Side-chain replacements in an antibody Fv against a Spirosoma DUF4296 protein

The target was a DUF4296 domain-containing protein from Spirosoma, possibly just one domain of it. Its site was a helical surface mixing aromatic, aliphatic and charged side chains.

Target sequence: MLLSGWLVAACTAPENKPPEHLLTQDQMASILIDVHLAEAKISRINLHSTDSANIVYKHLEGAIFKKNGVDTATYRKSYIFYSSHPADMEAIYKRVTEELKKKVDAHSPKTS

Starting Fv: VH: EVQLVESGGGLVQPGGSLRLSCAASGYLFTVYPLNWVRQAPGKGLEWMGWIIPKFGDTIYADSVKGRFTFSLDTSKSTAYLQMNSLRAEDTAVYYCARLGPFGGFDYWGQGTLVTVSS VL: DIQMTQSPSSLSASVGDRVTITCKASQNINKFLAWYQQKPGKAPKALIYSASKLQSGVPYRFSGSGSGTDFTLTISSLQPEDFATYYCQQYNSPPLTFGQGTKVEIK

This is the structural model for those sequences.
């Protein structure tokens, strides 16, 4: 039994182990809400090329990360983890969908 | 509207190489994992792996690991499948498909046929 | 890896019949199962996600049920356009494996 050697041989980490600084579902939802709002903004602007849309999105993305207080590496590790964990991603996107609907409803004329 | 369009299929000799393209439009390419799926003539669907377009991280199925490589050109909203050391058993229609927010592949391309034959 | 086994491999049915296709996972996949329809020469089309949630635009005669390891796709009253091959797929964990398919043919 090599109990003391496990730290050295742990080159094969458990496949479902969360990253050390995993964003919460609420933090992921907040970022993804802003990502989808940015997508909607870009789709309303009649940009002439995919390159122009990508440049605009990259600028908006920087503001999204700054607003939410996250760095790219933390978001990357969290996104990869949740992409393989559909229960968590479902919970995240239920929140995203609910919040996006509220924003659409809040800007719609009221009908009686 | 969401669209995925594969291209680059054709006839290739055993041991040859071929690069397929999957052009995405109508959605923000970087938000959803993009999957490659193949179907040999008269056979079922085989998942080959995915790539996360924002970061380039990949998972490969064992059947293609080492011979096939996924890559991206995010400026063109396009994914690529590089196939090397092709064999007769790689003959198939190759699809790209988007993993939806609630799971499952909600949008598929039309497929591109790769025939590996002498 | 999670193996997905469909039953039957093929069936013959008449328009108006109730058709049931089963899918069994080799381990618990919760509700993370999708169903696809594929007609000859066409790409697969999403029918159901999360075991029982109907994809937008899919007729209500299609329904899905199950959780854990045992899942069912039901077509309540088969229509001429429903003659196709049906695939289940688990997306609980990579590799995202498919069942071998069930061909539904006209009797």
């Amino acid at each position: 039994m090599l109990l003391s050697g496990w730290l050295v041989a742990a080159c094969t980490a458990p496949e479902n182990k969360p990253p050390e600084h995993l964003l919460t579902q609420d933090q992921m939802a907040s970022i993804l809400i802003d990502v989808h709002l940015a997508e909607a903004k870009i789709s309303r602007i009649n940009l002439h090329s995919t390159d122009s849309a990508n440049i605009v999105y990259k600028h908006l993305e920087g503001a999204i990360f700054k607003k939410n207080g996250v760095d790219t590496a933390t978001y990357r590790k969290s996104y990869i983890f949740y992409s393989s964990h559909p229960a968590d991603m479902e919970a995240i996107y239920k929140r995203v969908t609910e919040e996006l609907k509220k924003k659409v409803d809040a800007h719609s004329p009221k009908t009686s | 509207e969401v669209q995925l369009v594969e291209s680059g299929g054709g006839l290739v000799q055993p041991g040859g190489s071929l690069r397929l393209s999957c052009a995405a439009s109508g959605y923000l390419f970087t938000v959803y994992p993009l999957n490659w799926v193949r179907q040999a003539p008269g056979k079922g669907l085989e998942w080959m792996g995915w790539i996360i377009p924002k970061f380039g991280d990949t998972i490969y199925a064992d059947s293609v690991k080492g011979r096939f490589t996924f890559s991206l050109d995010t400026s063109k909203s396009t994914a690529y499948l590089q196939m090397n050391s092709l064999r007769a058993e790689d003959t198939a229609v190759y699809y790209c498909a988007r993993l939806g927010p609630f799971g499952g592949f909600d949008y598929w391309g039309q497929g591109t046929l790769v025939t590996v034959s002498s | 890896d999670i193996q997905m086994t469909q039953s039957p491999s093929s069936l013959s049915a008449s328009v108006g019949d109730r058709v049931t296709i089963t899918c069994k996972a080799s381990q618990n996949i919760n509700k993370f199962l999708a169903w696809y329809q594929q007609k000859p020469g066409k790409a697969p089309k999403a029918l159901i996600y999360s075991a029982s949630k109907l994809q937008s635009g899919v007729p209500y005669r299609f329904s899905g049920s199950g959780s854990g390891t045992d899942f069912t796709l039901t077509i309540s009253s088969l229509q001429p356009e429903d003659f196709a091959t049906y695939y289940c797929q688990q997306y609980n964990s990579p590799p995202l494996t498919f069942g071998q398919g069930t061909k539904v043919e006209i009797k």

Binder residues carry H: or L: for the heavy or light chain, and target residues have no prefix. Numbering runs sequentially along each chain, not by an antibody scheme. All structures and binding changes here were predicted, and none was measured.

1. H:V31L/L:F32Y was predicted to keep roughly the affinity of the starting design. H:Leu31 retained the backbone hydrogen bond to Tyr79 and reached Val35 and Glu39. L:Tyr32 lay against Pro86 and Ala87, as the phenylalanine had, and added a hydrogen bond to Glu90. The extra contacts brought no clear benefit, so the starting design stayed.

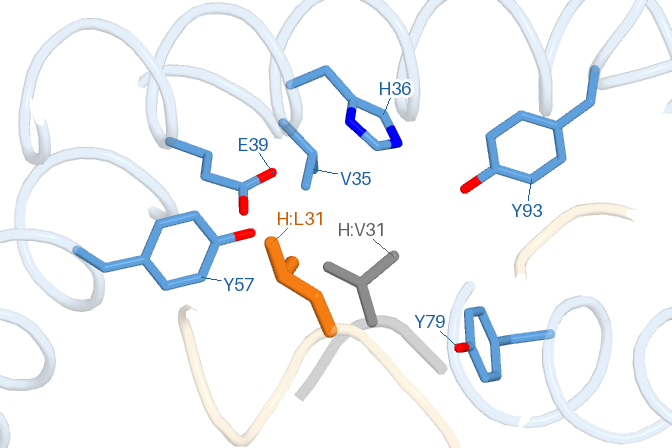
H:V31L near Val35, Glu39 and Tyr79, with the old side chain gray, the new one orange and target residues blue. Each close-up shows one of several predicted models, with close polar atoms joined by dashes; a bond that most other predictions lack is treated as absent in the text.

2. H:L28P/H:F102L was strongly detrimental to predicted binding. H:Leu28 had contacted Glu39 and Tyr57, with a backbone hydrogen bond to Glu39. Proline, which has no amide hydrogen, lost that bond and sat against His36 and Glu39. H:Leu102 gave up the phenylalanine's hold on Glu90, Tyr93 and Lys94, and the heavy framework's hydrogen bonds to Asn54 disappeared. Either replacement could have been responsible.

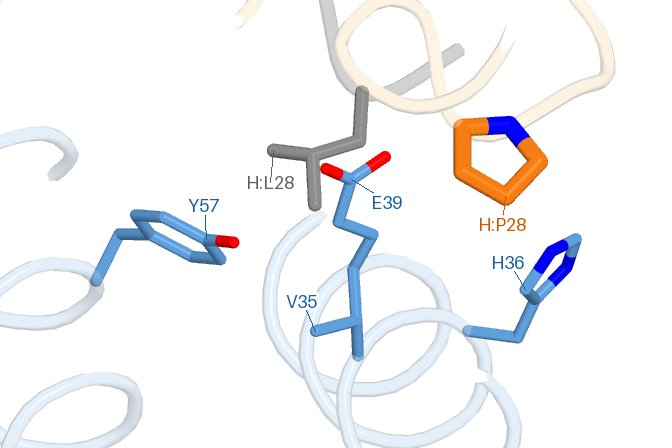
H:L28P beside His36, Glu39 and Tyr57.

3. Between the starting design and H:L28I/L:P94H, the better predicted binder was the mutant. H:Ile28 kept the leucine's contacts and added Ile42 and Ala53, suggesting that its branching fitted this hydrophobic patch better. L:Pro94 had only grazed Ser84, whereas the histidine hydrogen-bonded to Glu15. H:Tyr32 also gained a hydrogen bond to Glu39. Both replacements were carried forward.

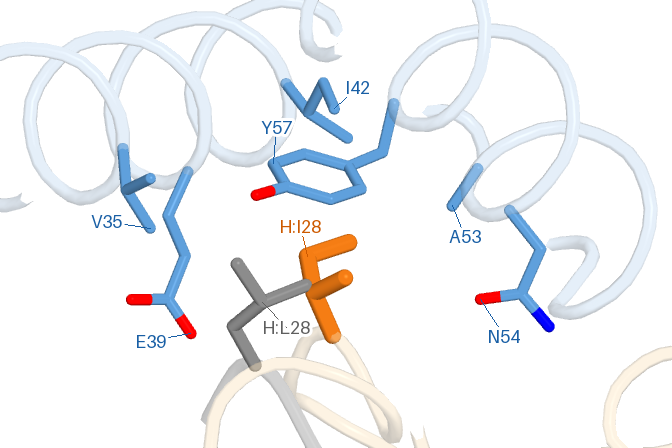
H:L28I among Glu39, Ile42, Ala53 and Tyr57.

4. With H:F55Y/L:Y91Q, predicted binding fell far below that of the best design so far. H:Phe55 had rested on Tyr75 and Arg76, and L:Tyr91 on Pro86. The mutant could not be placed reliably on the target, so its contacts were unknown. A poorly accommodated hydroxyl or the loss of a ring against proline might have contributed.

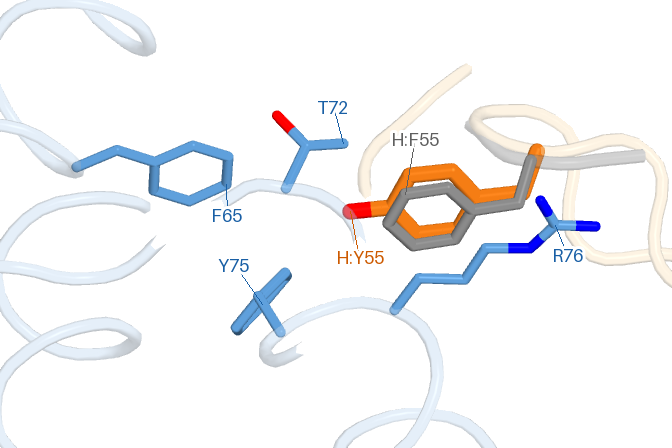
H:F55Y with Phe65, Thr72, Tyr75 and Arg76.

5. Following H:Y32Q/H:K54Y, the complex was predicted to be much less stable. H:Tyr32 had packed against His36 and Glu39 and hydrogen-bonded to the latter, while H:Lys54 had touched Phe65 and formed a salt bridge with Glu61. No trustworthy binding geometry emerged, but removing the ring at one position and the positive charge at the other were both plausible costs.

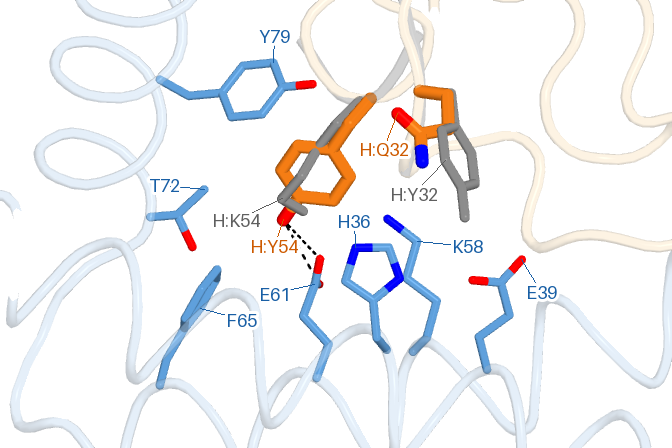
H:Y32Q and H:K54Y with His36, Glu39, Glu61 and Phe65.

6. H:P101N/L:L96W was predicted to gain affinity. H:Asn101 leaned on Tyr93 as the proline had, and L:Trp96 just brushed Ser83, where the leucine had made no lasting contact. H:Phe102 picked up Glu90 and L:His94 picked up Ser84, but hydrogen bonds from H:Thr74 to Asn54 and L:His94 to Glu15 were lost. These small exchanges did not clearly explain the gain. The mutant became the best design so far.

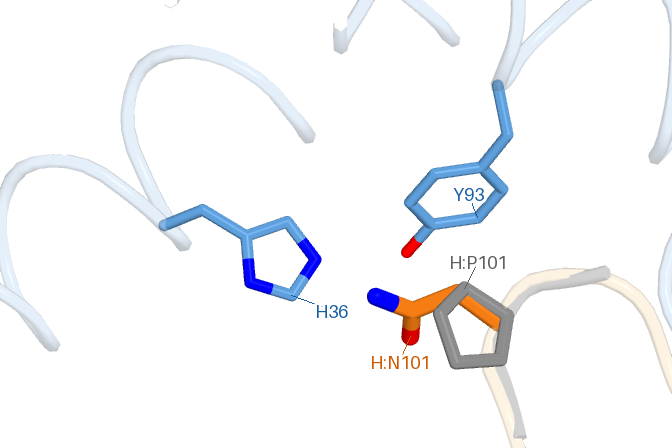
H:P101N next to His36 and Tyr93.

7. For modelled binding, H:I52N/H:F102Y was detrimental. H:Ile52 had covered Tyr79 and Ile80, whereas the polar asparagine scarcely reached Tyr79. H:Tyr102 kept Tyr93 and hydrogen-bonded to Thr97 but no longer packed against Glu90. H:Val31 also lost its backbone bond to Tyr79. The new polar contacts probably did not repay the lost packing.

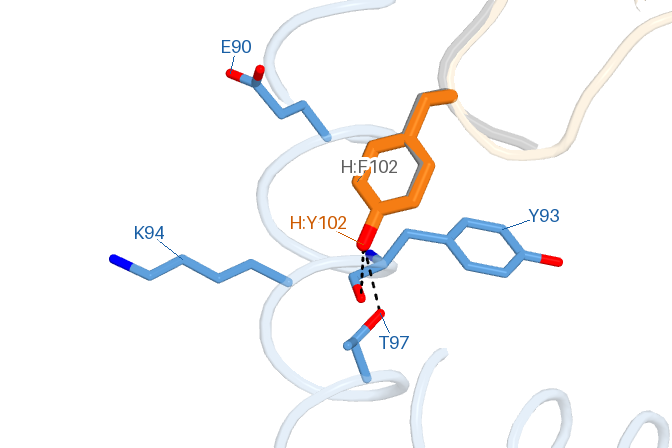
H:F102Y with Glu90, Tyr93, Lys94 and Thr97.

8. Set against H:Y27D/H:I59L, the best design so far remained the better predicted binder. Both original residues were peripheral, with H:Tyr27 skimming Asn54 and H:Ile59 skimming Ser84. The aspartate put a negative charge near Glu39, a likely source of repulsion. H:Leu59 made no persistent contact, and H:Lys54 came away from Phe65.

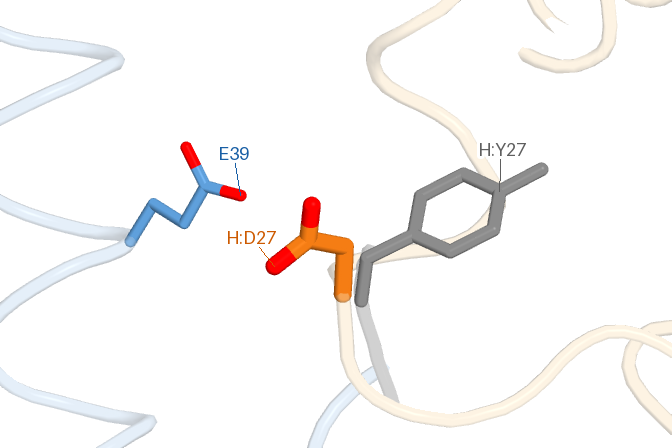
H:Y27D and the target's Glu39.

9. H:Y32R/L:Y91S sent predicted binding sharply down. Arginine might seem a natural partner for Glu39, but it formed no salt bridge and only grazed His36 and Tyr79, forfeiting the tyrosine's packing and hydrogen bond. The small L:Ser91 hardly reached Pro86. Each tyrosine had now been replaced in two much poorer mutants, suggesting that the rings mattered, although neither was changed alone.

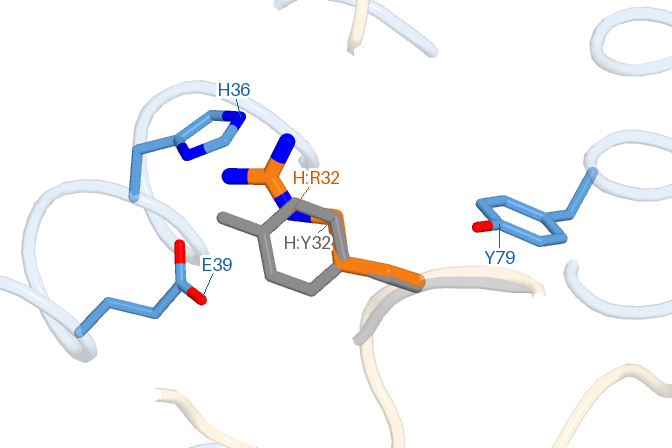
H:Y32R near His36, Glu39 and Tyr79.

10. After H:P33I/H:K54R, the modelled complex was more stable. H:Ile33 packed against Tyr79, like the proline before it. H:Arg54 preserved the salt bridge to Glu61, though it left Phe65 and approached the similarly charged Lys58. Hydrogen bonds from H:Thr74 to Asn54 and L:His94 to Glu15 returned, so the gain may have reflected better overall seating. Both replacements were kept.

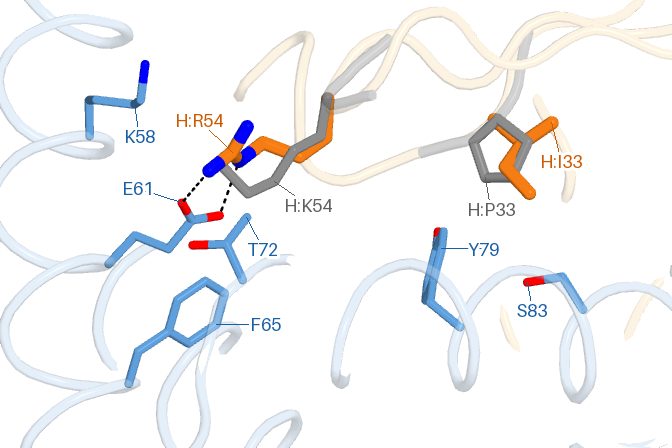
H:P33I and H:K54R with Lys58, Glu61, Phe65 and Tyr79.

11. H:N101P/L:H94R was expected to have about the affinity of the best design so far. The restored H:Pro101 still contacted Tyr93. L:Arg94 exchanged the histidine's hydrogen bond to Glu15 for a salt bridge, and its packing against Ser84 for a hydrogen bond. Engaging the same partners differently apparently offered no advantage, and the mutant was set aside.

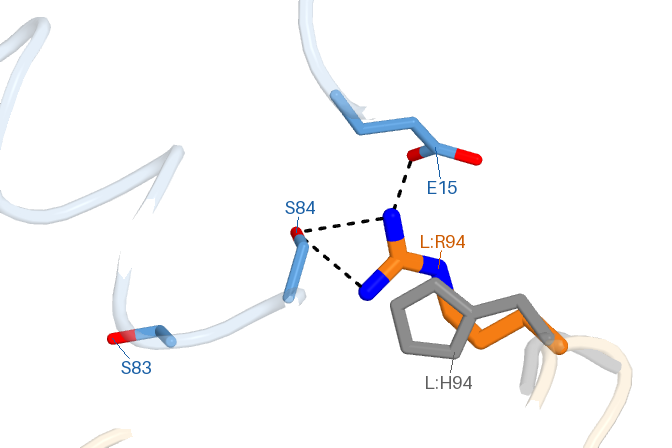
L:H94R beside Glu15, Ser83 and Ser84.

12. H:D57Y/L:N92S was essentially neutral for computed binding. H:Tyr57 gave up the aspartate's salt bridge to Arg76, kept Ile80, and reached Pro14 and Glu15. It hydrogen-bonded to Glu15, while L:His94 lost its own bond there. L:Ser92, like the asparagine, only brushed Pro86. Gains and losses seemed to cancel, and neither replacement was retained.

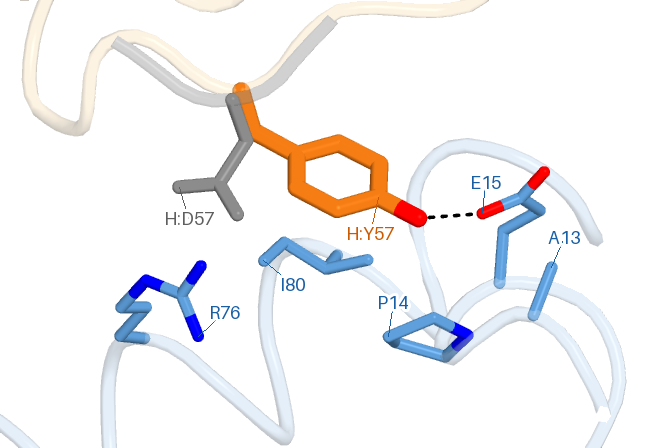
H:D57Y with Pro14, Glu15, Arg76 and Ile80.

13. Of H:T30S/H:N101P and the best design so far, neither was clearly the better predicted binder. H:Ser30 settled against Tyr57, which the threonine had only skimmed, and H:Pro101 again kept Tyr93. The mutant was not adopted. This second neutral reversion hinted that L:Trp96 mattered more than H:Asn101 in mutant 6, without isolating it.

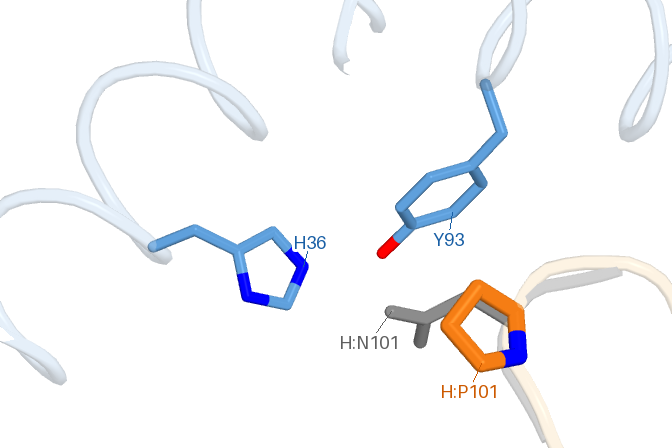
H:N101P next to His36 and Tyr93.

14. With H:I33Y/H:W50V, predicted binding dropped steeply. H:Tyr33 kept Tyr79 and added packing and a hydrogen bond with Ser83, but the much smaller H:Val50 lost the tryptophan's contact with that serine. H:Ile52 also left Tyr79, and H:Phe102 left Glu90. Shifting bulk from one position to the other may have disturbed the surrounding fit.

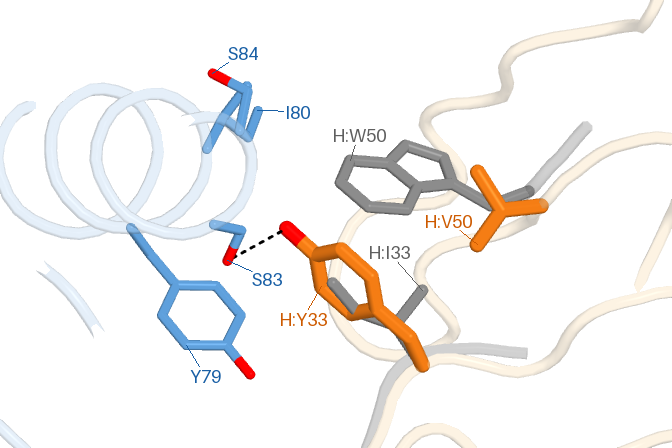
H:I33Y and H:W50V with Tyr79, Ile80, Ser83 and Ser84.

15. Following H:F55D/L:H94T, the computed complex was far less stable. The Fv adopted a different pose, in which neither new residue held on to the target. H:Asp55 could not reproduce the ring's packing against Tyr75 and Arg76, despite a charge complementary to the arginine. L:Thr94 lost the histidine's contacts with Glu15 and Ser84.

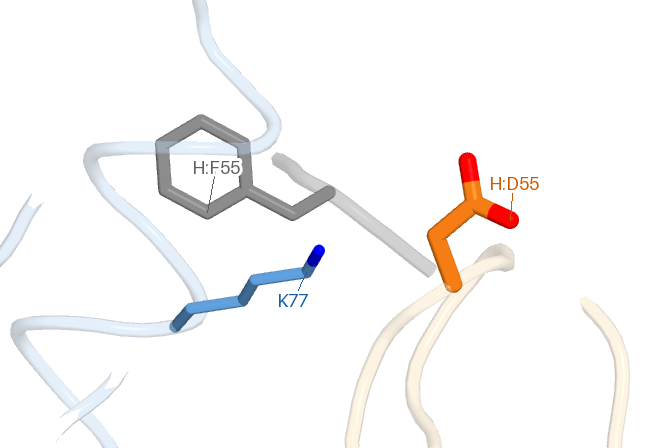
H:F55D near Lys77, with the old binder laid onto the new pose.

16. H:Y27H/L:N92S was predicted to leave affinity about where it was. Before and after, heavy position 27 only grazed Glu39 and light position 92 only grazed Pro86. Both seemed to be rim positions that tolerated mild changes, and neither replacement was taken up.

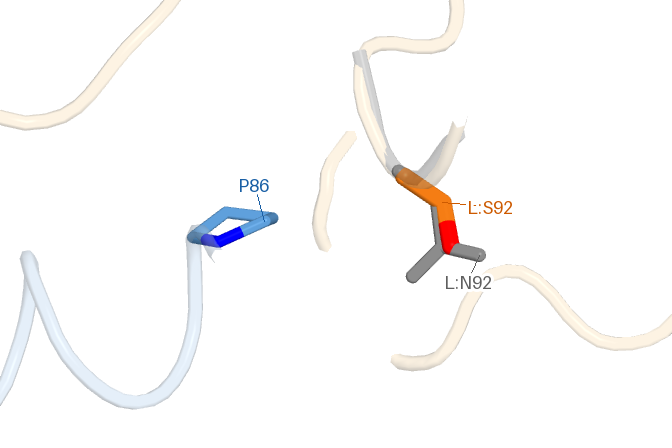
L:N92S beside Pro86.

The overall best was mutant 10, which carried H:L28I/H:P33I/H:K54R/H:P101N/L:P94H/L:L96W. It was predicted to bind far better than the starting Fv, and its interface was modelled with confidence.

Final Fv: VH: EVQLVESGGGLVQPGGSLRLSCAASGYIFTVYILNWVRQAPGKGLEWMGWIIPRFGDTIYADSVKGRFTFSLDTSKSTAYLQMNSLRAEDTAVYYCARLGNFGGFDYWGQGTLVTVSS VL: DIQMTQSPSSLSASVGDRVTITCKASQNINKFLAWYQQKPGKAPKALIYSASKLQSGVPYRFSGSGSGTDFTLTISSLQPEDFATYYCQQYNSHPWTFGQGTKVEIK

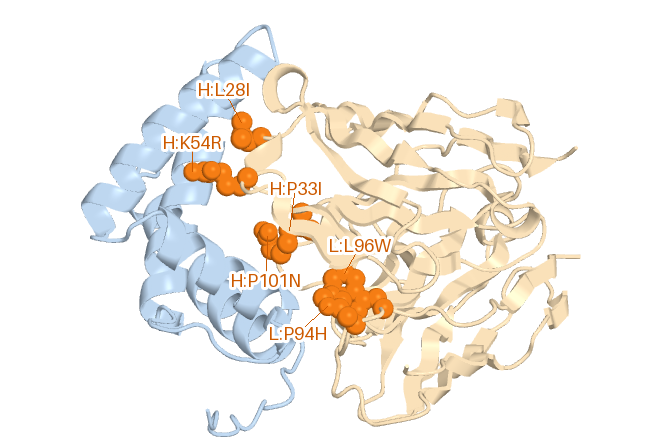
The whole final complex, with the target pale blue, the binder pale orange and side chains that differ from the start as orange spheres.

Because replacements came in pairs, preferences at single positions remained inferences. The predictions favored an interface led by the heavy chain, with branched aliphatic side chains on the nonpolar patches: H:Ile28 against Ile42, Ala53 and Tyr57, and H:Ile33 and H:Ile52 against Tyr79. They also favored keeping the aromatic contacts, namely H:Tyr32 on His36 and Glu39, H:Trp50 on Ser83, H:Phe55 on Tyr75 and Arg76, H:Phe102 around Tyr93, and L:Tyr91 on Pro86.

Among polar contacts, the predictions favored a positive side chain at heavy position 54 for Glu61, and histidine or arginine at light position 94 for Glu15 and Ser84. Heavy position 57 accepted aspartate or tyrosine, and heavy position 101 asparagine or proline. They argued against proline at heavy position 28, an acid near Glu39, and trading the well-packed rings or H:Ile52 for smaller or more polar side chains, even when a new hydrogen bond appeared nearby.